Designing a minibinder against a Limosilactobacillus VOC family protein

The target is a VOC family protein from Limosilactobacillus, with this sequence: MRMRRLDDITIFVRDLEKSRLFYHELFDMPIIDDQSAADLVTVRCGHQLIRLRAADEAHQSMIGKAAFSMVARDSMHDIVHHFISYEVDVKEQPHQANGAEGAMEEIKIADPDNNTINVVVYQNK

We start from this 65-residue minibinder: DEALRKLEKYLADAFEVFVKRAIRILEKSEGKSEEEVLEEVEDQAERFVKRAIAHIKLFLEDRAQ

Structure prediction before any mutation:
Amino acid sequence: MRMRRLDDITIFVRDLEKSRLFYHELFDMPIIDDQSAADLVTVRCGHQLIRLRAADEAHQSMIGKAAFSMVARDSMHDIVHHFISYEVDVKEQPHQANGAEGAMEEIKIADPDNNTINVVVYQNK
Amino acid sequence: DEALRKLEKYLADAFEVFVKRAIRILEKSEGKSEEEVLEEVEDQAERFVKRAIAHIKLFLEDRAQ
Repeated sequence: MRMRRLDDITIFVRDLEKSRLFYHELFDMPIIDDQSAADLVTVRCGHQLIRLRAADEAHQSMIGKAAFSMVARDSMHDIVHHFISYEVDVKEQPHQANGAEGAMEEIKIADPDNNTINVVVYQNK
Repeated sequence: DEALRKLEKYLADAFEVFVKRAIRILEKSEGKSEEEVLEEVEDQAERFVKRAIAHIKLFLEDRAQ
């Protein structure tokens, strides 16, 4: 058996509406499925999905425990200004790193639950 | 010239965020007094001013290099 790609990730959130606005508005991620009455909102990031699930009592310890990277096509300069406009909490200023496609620049930010999101831009892309 | 055009866009985007947040406050304002609603919008306006200054500060720092 050979896996081809990640299909989705699930993030347990404290405030579903706040997280929905963060991912939808900050990253321009379309809302694919809004089941807020069932504590679930799904947004699309390229070919993958991000499932935002309101944490019930059994999953409170999962809040804020995610870390993942997403690729942007914008310049890092534009990304920094965009994060200023949305009052994003920047954990680490832009720096050089290596990712799945080679050398890249990344900035680390916090989402509403303090999950670490790496926003990355590849050189020559 | 190009840098000022980008700054104008960054400032416009920051203002749009304020507008969206202000409208959301109004959409959820049922049951709140006029004073409570205006105070929430005023807070968002103050946050917008801080973001605008941050954009301009970066523009000035870039220009000084």

All structures and binding effects here are computed, and only experiments could confirm them.

We begin with Y10F+K20R. The binder's Y10 hydrogen-bonds to the target's H77 and D78 and packs against both and H81, while its K20 only grazes the target's Y86. Predicted affinity is lower, so we keep the starting design. R20 gains a salt bridge to E25 and a hydrogen bond to Y86. F10 retains the packing and makes a backbone hydrogen bond with S85, but loses the bonds to H77 and D78. The missing hydroxyl may outweigh the gains.

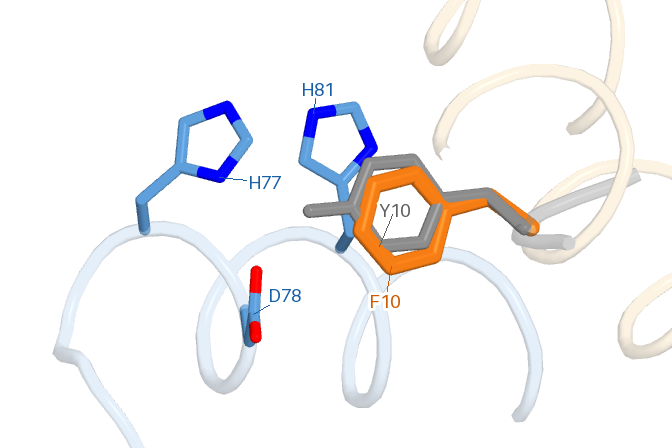
Y10F beside the target's H77, D78 and H81, with the old side chain gray, the new one orange and target residues blue. These views use one predicted model apiece and draw its polar contacts as dashes; the discussion ignores those that don't recur across predictions.

The next step is K6R+R21Q+D62G. On the binder, K6 forms a salt bridge with the target's D78, R21 bonds to the Y86 backbone and pairs with E87, and D62 hydrogen-bonds to H77. The result is a large predicted loss. R6 keeps the bridge and adds contact with H77, but Q21 and G62 make no lasting contact. Giving up those polar links is the likely cost.

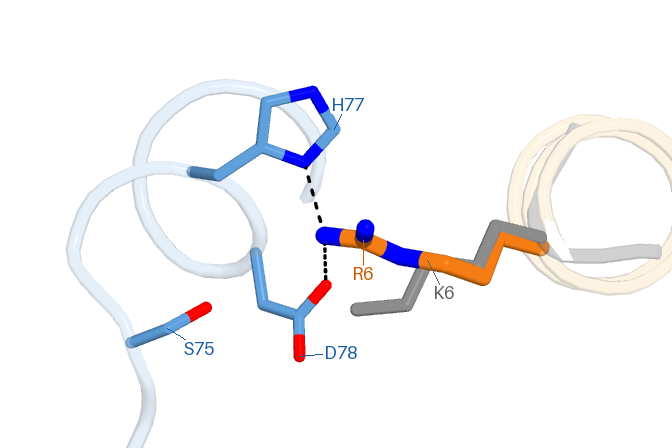
K6R with the target's S75, H77 and D78.

Now consider E39R+E42R+R51V, all on the binder's second helix. Neither glutamate holds a contact with the target. R51 lies against the target's I84, S85 and E87, bonding to the S85 backbone and forming a salt bridge with E87. This set is predicted to be advantageous, and becomes the best design so far. V51 packs on the same residues without the polar bonds, and the new arginines stay clear of the target. A compact hydrophobic group may suit the surface by I84, though the shift in overall charge could also be responsible.

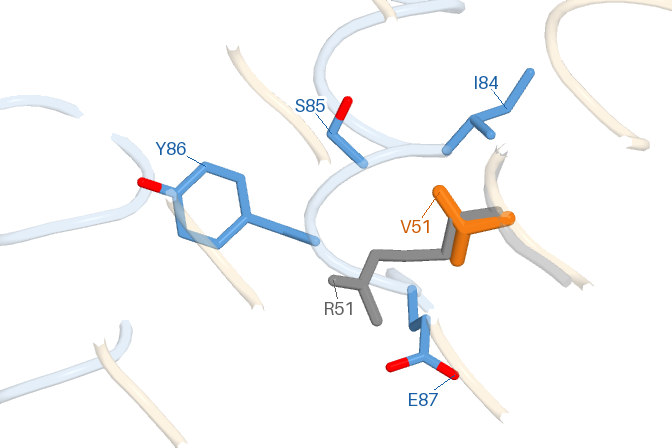
R51V with the target's I84, S85, Y86 and E87.

L26V+E27K changes two residues of the first helix that have no steady contact with the target. The pair is predicted to be neutral, and we do not carry it forward. The replacements also stay off the interface, which probably explains why even a charge reversal matters so little.

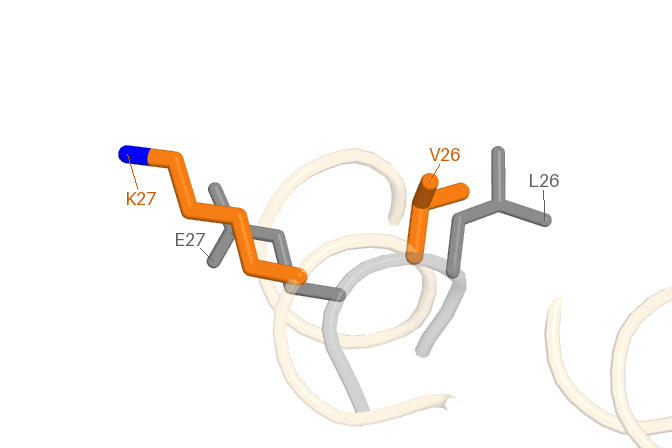
L26V+E27K, with no target residue near enough to be drawn.

In Y10Q+A14Q, glutamine replaces both the tyrosine that bonds to the target's H77 and D78 and the alanine resting on its S85. This is computed to be strongly unfavorable. The variant cannot be placed reliably on the target, so its contacts are unknown. Glutamine may lack the flat packing surface needed at 10, be too long at 14, or both.

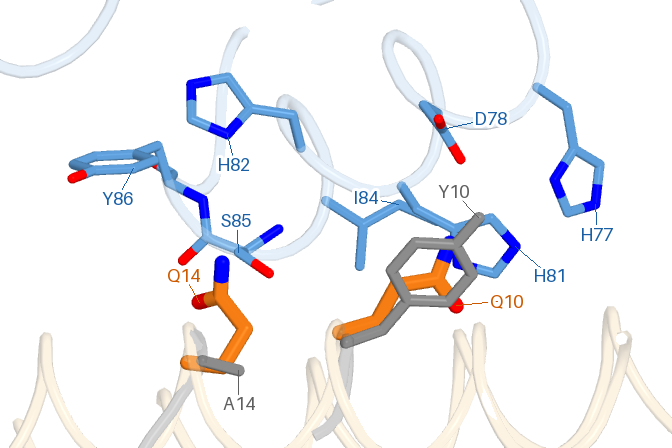
Y10Q+A14Q laid onto the earlier design's pose, near target residues including H77, D78, H81 and S85.

With Y10F+R47Q we alter the same tyrosine together with the binder's R47, which lies against the target's E87 and forms a salt bridge with it. Predicted affinity is far lower, and no dependable binding arrangement emerges. Removing a hydroxyl and a positive charge plausibly loosens separate parts of the interface at once.

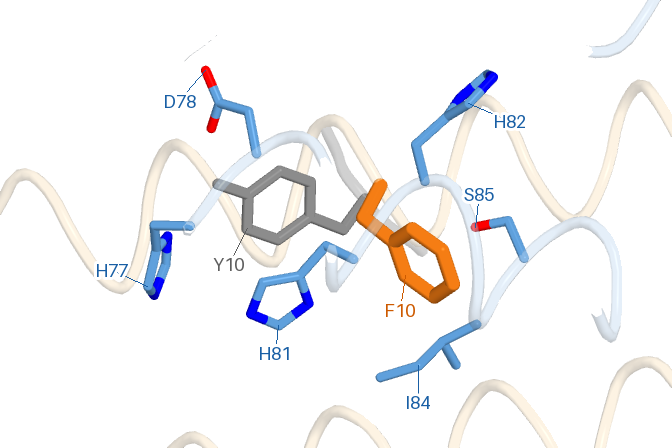
Y10F laid onto the earlier design's pose, near target residues including H77, D78 and H81.

Next comes Y10M+V17L. The binder's Y10 engages the target's H77, D78 and H81, and its V17 packs against Y86. The pair is predicted to be highly deleterious. M10 touches only H81, and although L17 still meets Y86, the binder's A14 leaves S85. Methionine cannot reproduce the tyrosine's hydrogen bonding, and the longer leucine may push the helix away.

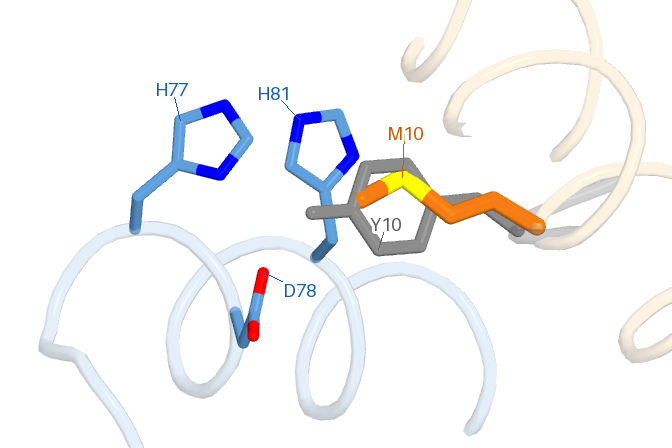
Y10M with the target's H77, D78 and H81.

A14F+V51M+A54E enlarges three small binder residues. A14 sits on the target's S85, V51 covers I84, S85 and E87, and A54 just brushes I84. We get a large predicted loss, with no trustworthy model of the complex. Crowding around I84 and S85 is a reasonable guess, as is the cost of putting a charge beside isoleucine.

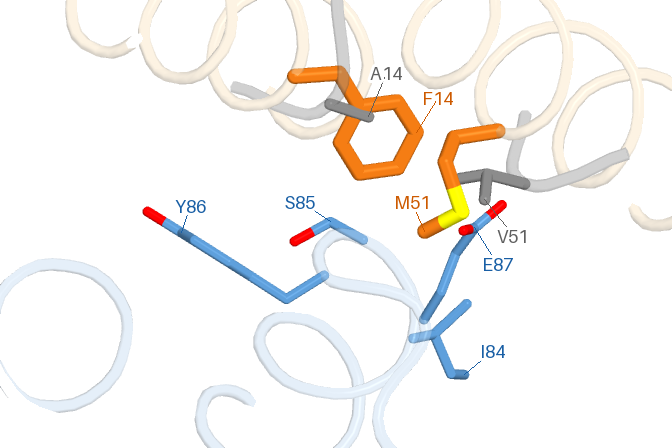
V51M and A14F with the target's I84, S85, Y86 and E87.

The following step is Y10R+R47Q+D62E. The binder's Y10 and D62 both hydrogen-bond to the target's H77, Y10 also bonds to D78, and R47 pairs with E87. The combination is predicted to be severely damaging, and the binder's position becomes uncertain. Arginine could in principle pair with D78, but that evidently does not offset the other changes, perhaps because both the ring at 10 and the charge at 47 are gone.

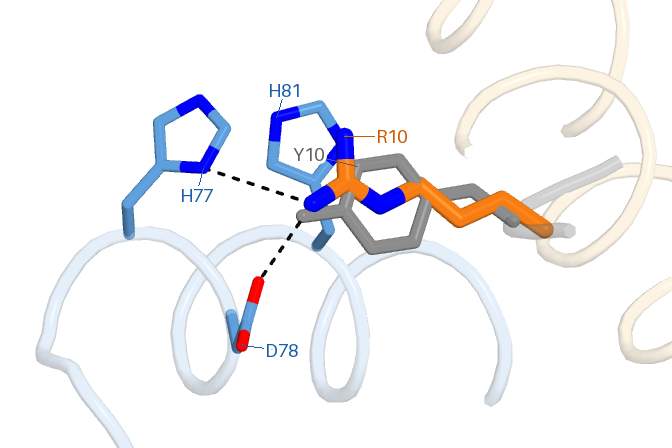
Y10R with the target's H77, D78 and H81.

Now take V17L+K28R+L58M. The binder's V17 rests on the target's Y86, K28 makes marginal contact with E17, and L58 packs against H81. Predicted affinity is lower. M58 spreads across V80, H81 and I84, L17 stays on Y86, R28 remains marginal, and the binder's K20 gains a bridge to E25. However, the binder's A14 and R24 come off the target's S85 and L21. A shift of the first helix may cost more than the new contacts provide.

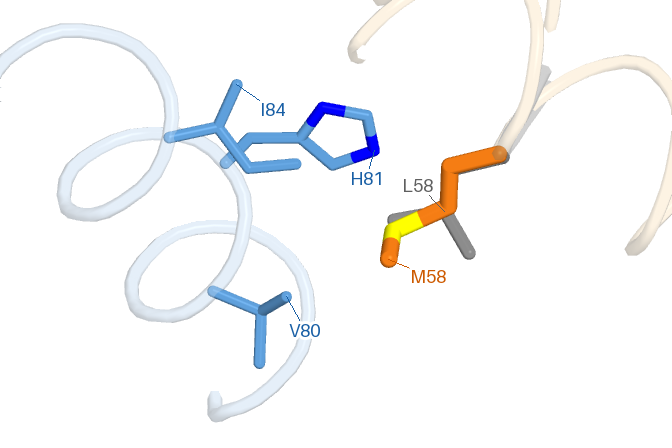
L58M with the target's V80, H81 and I84.

In K28S+H55F, the binder's K28 hardly reaches the target's E17, while its H55 hydrogen-bonds to H81 and S85 and packs against H81 and I84. This is computed to be very unfavorable. S28 has no steady contact, and F55 lies on H81, I84 and S85 without hydrogen bonds. The binder's V17 now reaches S85, but A14 leaves it and V51 loses S85 and E87. Histidine's ring nitrogens probably help fix the binder in place, which phenylalanine cannot do in the same way.

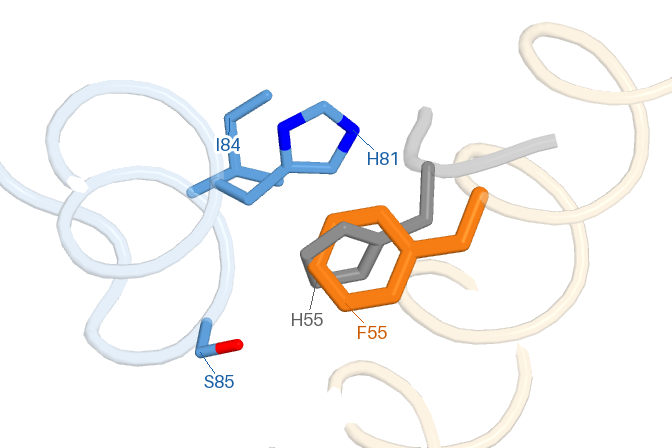
H55F with the target's H81, I84 and S85.

We turn to A22V+D62E. The binder's A22 has no steady target contact, and its D62 hydrogen-bonds to the target's H77. Here there is a predicted gain, and this becomes the best design so far. V22 remains off the interface and E62 keeps the bond to H77, so the contacts at these positions do not explain the gain. Glutamate's longer reach and greater helix preference might help, or valine might improve the binder's own packing.

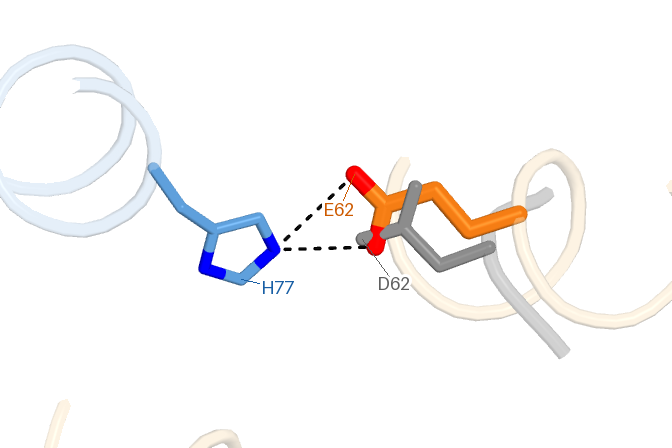
D62E with the target's H77.

From that design we try V17L+R24K+R47Q. The binder's V17 packs on the target's Y86, R24 rests on L21 and pairs with E25, and R47 pairs with E87. Predicted affinity falls sharply. K24 loses its contacts, Q47 has a hydrogen bond to E87 in place of the salt bridge, and the binder's R21 lets go of the Y86 backbone. L17 still touches Y86, but A14 leaves S85, as in both earlier variants with this leucine. Weaker charge pairing and a displaced helix may both contribute.

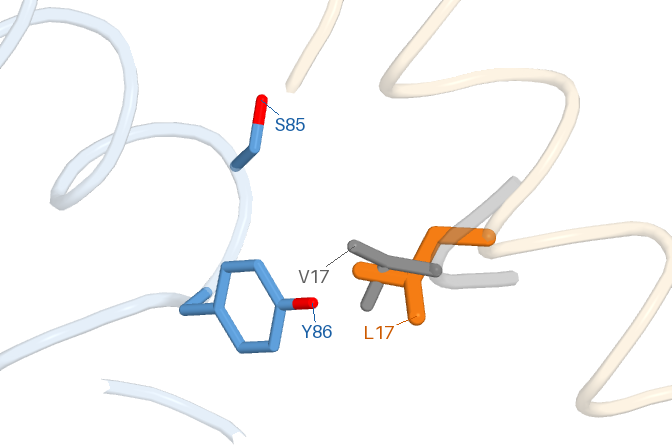
V17L with the target's S85 and Y86.

Y10F+H55F changes the binder's tyrosine that bonds to the target's H77 and D78 and its histidine that bonds to H81 and S85. The pair is predicted to be very damaging, and no reliable complex is modelled. Both positions remain aromatic, which suggests that rings without their polar atoms are not enough here.

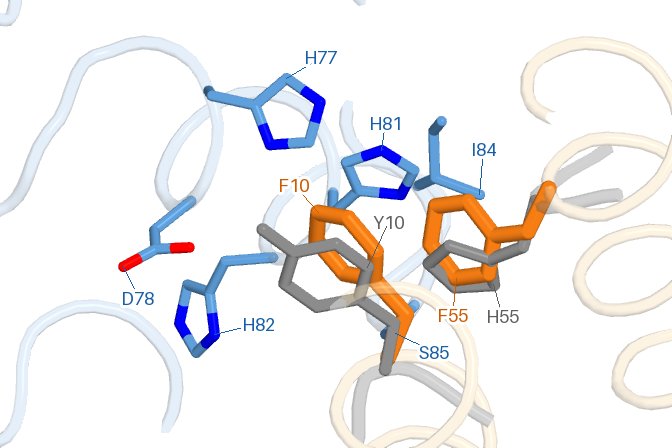
Y10F+H55F laid onto the earlier design's pose, near target residues including H77, D78, H81 and S85.

Next is V17N+R24K+H55Y. These binder residues contact, respectively, the target's Y86, its L21 and E25, and its H81, I84 and S85. The outcome is a large predicted loss, with no convincing placement on the target. Tyrosine can hydrogen-bond, but its hydroxyl lies farther out than histidine's nitrogens and may miss their partners. A polar residue at 17 or lysine at 24 could equally be at fault.

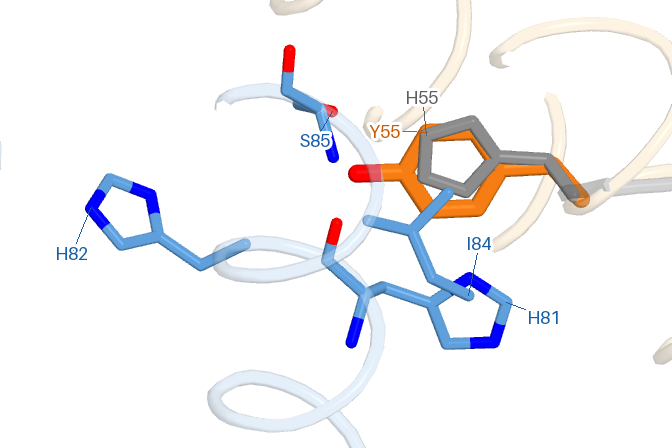
H55Y laid onto the earlier design's pose, near the target's H81, H82, I84 and S85.

In R47Y+E62D, we replace the binder's arginine that pairs with the target's E87, and restore aspartate where E62 bonds to H77. This is computed to be strongly unfavorable. Y47 packs against E87 with no salt bridge, D62 still bonds to H77, and the binder's L58 gains contact with I84. Losing the positive charge is a likely cause, consistent with the variants containing R47Q, although the shorter acid may add to it.

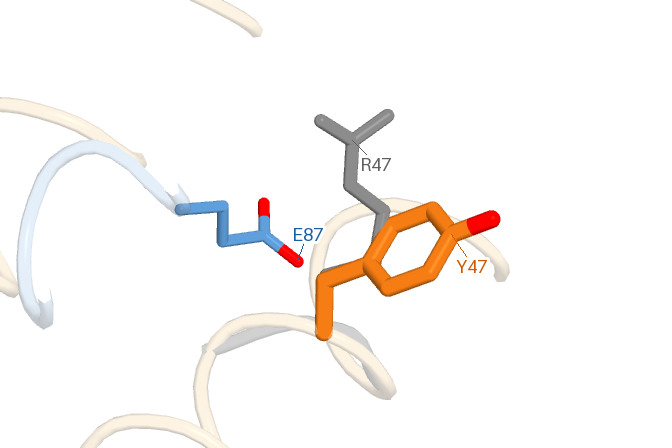
R47Y with the target's E87.

Y10H+E62D alters the binder residues that hydrogen-bond to the target's H77, with Y10 also bonding to D78 and packing on H81. Predicted affinity is much lower. H10 packs against D78 and H81 but makes no hydrogen bond, and D62 scarcely reaches H77. Shortening both side chains appears to leave H77 almost unengaged.

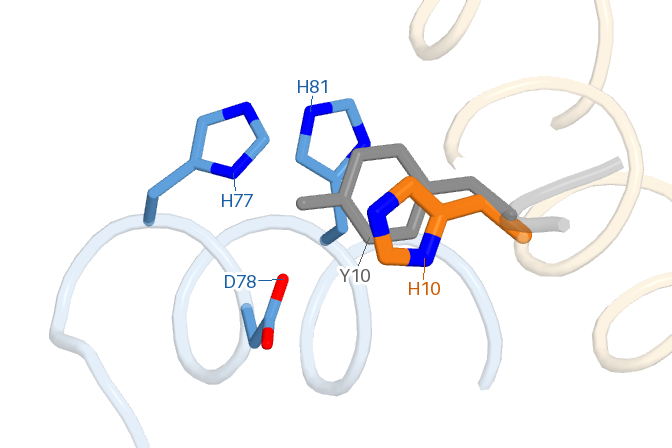
Y10H with the target's H77, D78 and H81.

With A14V+A54K we enlarge the binder's alanine on the target's S85 and the one that skims I84. The pair is predicted to be strongly deleterious. V14 still packs on S85 and K54 now packs on I84, so lost contacts do not explain the result. As with the other replacements of these alanines, there may be too little room, and a charge beside I84 may be costly.

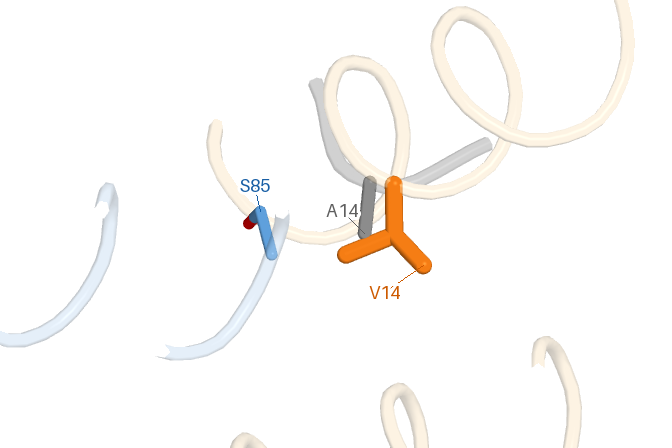
A14V with the target's S85.

The best design overall carries A22V+E39R+E42R+R51V+D62E. Its predicted affinity is far higher than the starting design's, and its interface is modelled with confidence. Its sequence is: DEALRKLEKYLADAFEVFVKRVIRILEKSEGKSEEEVLREVRDQAERFVKVAIAHIKLFLEERAQ

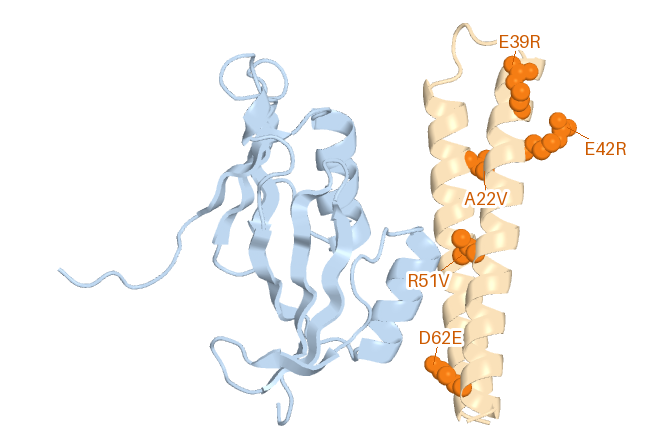
The whole final complex, with the target pale blue, the binder pale orange and the side chains that differ from the start as orange spheres.

So what does this target want from a binder? Since the mutations always came in groups, preferences at single positions are inferences. Along the target's helix bearing H77, D78, H81 and S85, the predictions favor rings that both pack and hydrogen-bond: tyrosine at binder position 10 and histidine at 55. Glutamate at 62 also bonds to H77, and leucine at 58 covers H81. Around the target's I84, S85 and Y86, they favor compact nonpolar side chains, with alanine at binder positions 14 and 54 and valine at 17 and 51. For the target's acidic residues they favor arginine, at 21 and 47 facing E87, and at 24 facing E25 and L21.

The predictions argue against stripping the polar atoms from those rings, enlarging the small residues, or giving up the salt bridges at 21, 24 and 47. They favor preserving this close fit over adding contacts that come at the expense of existing ones.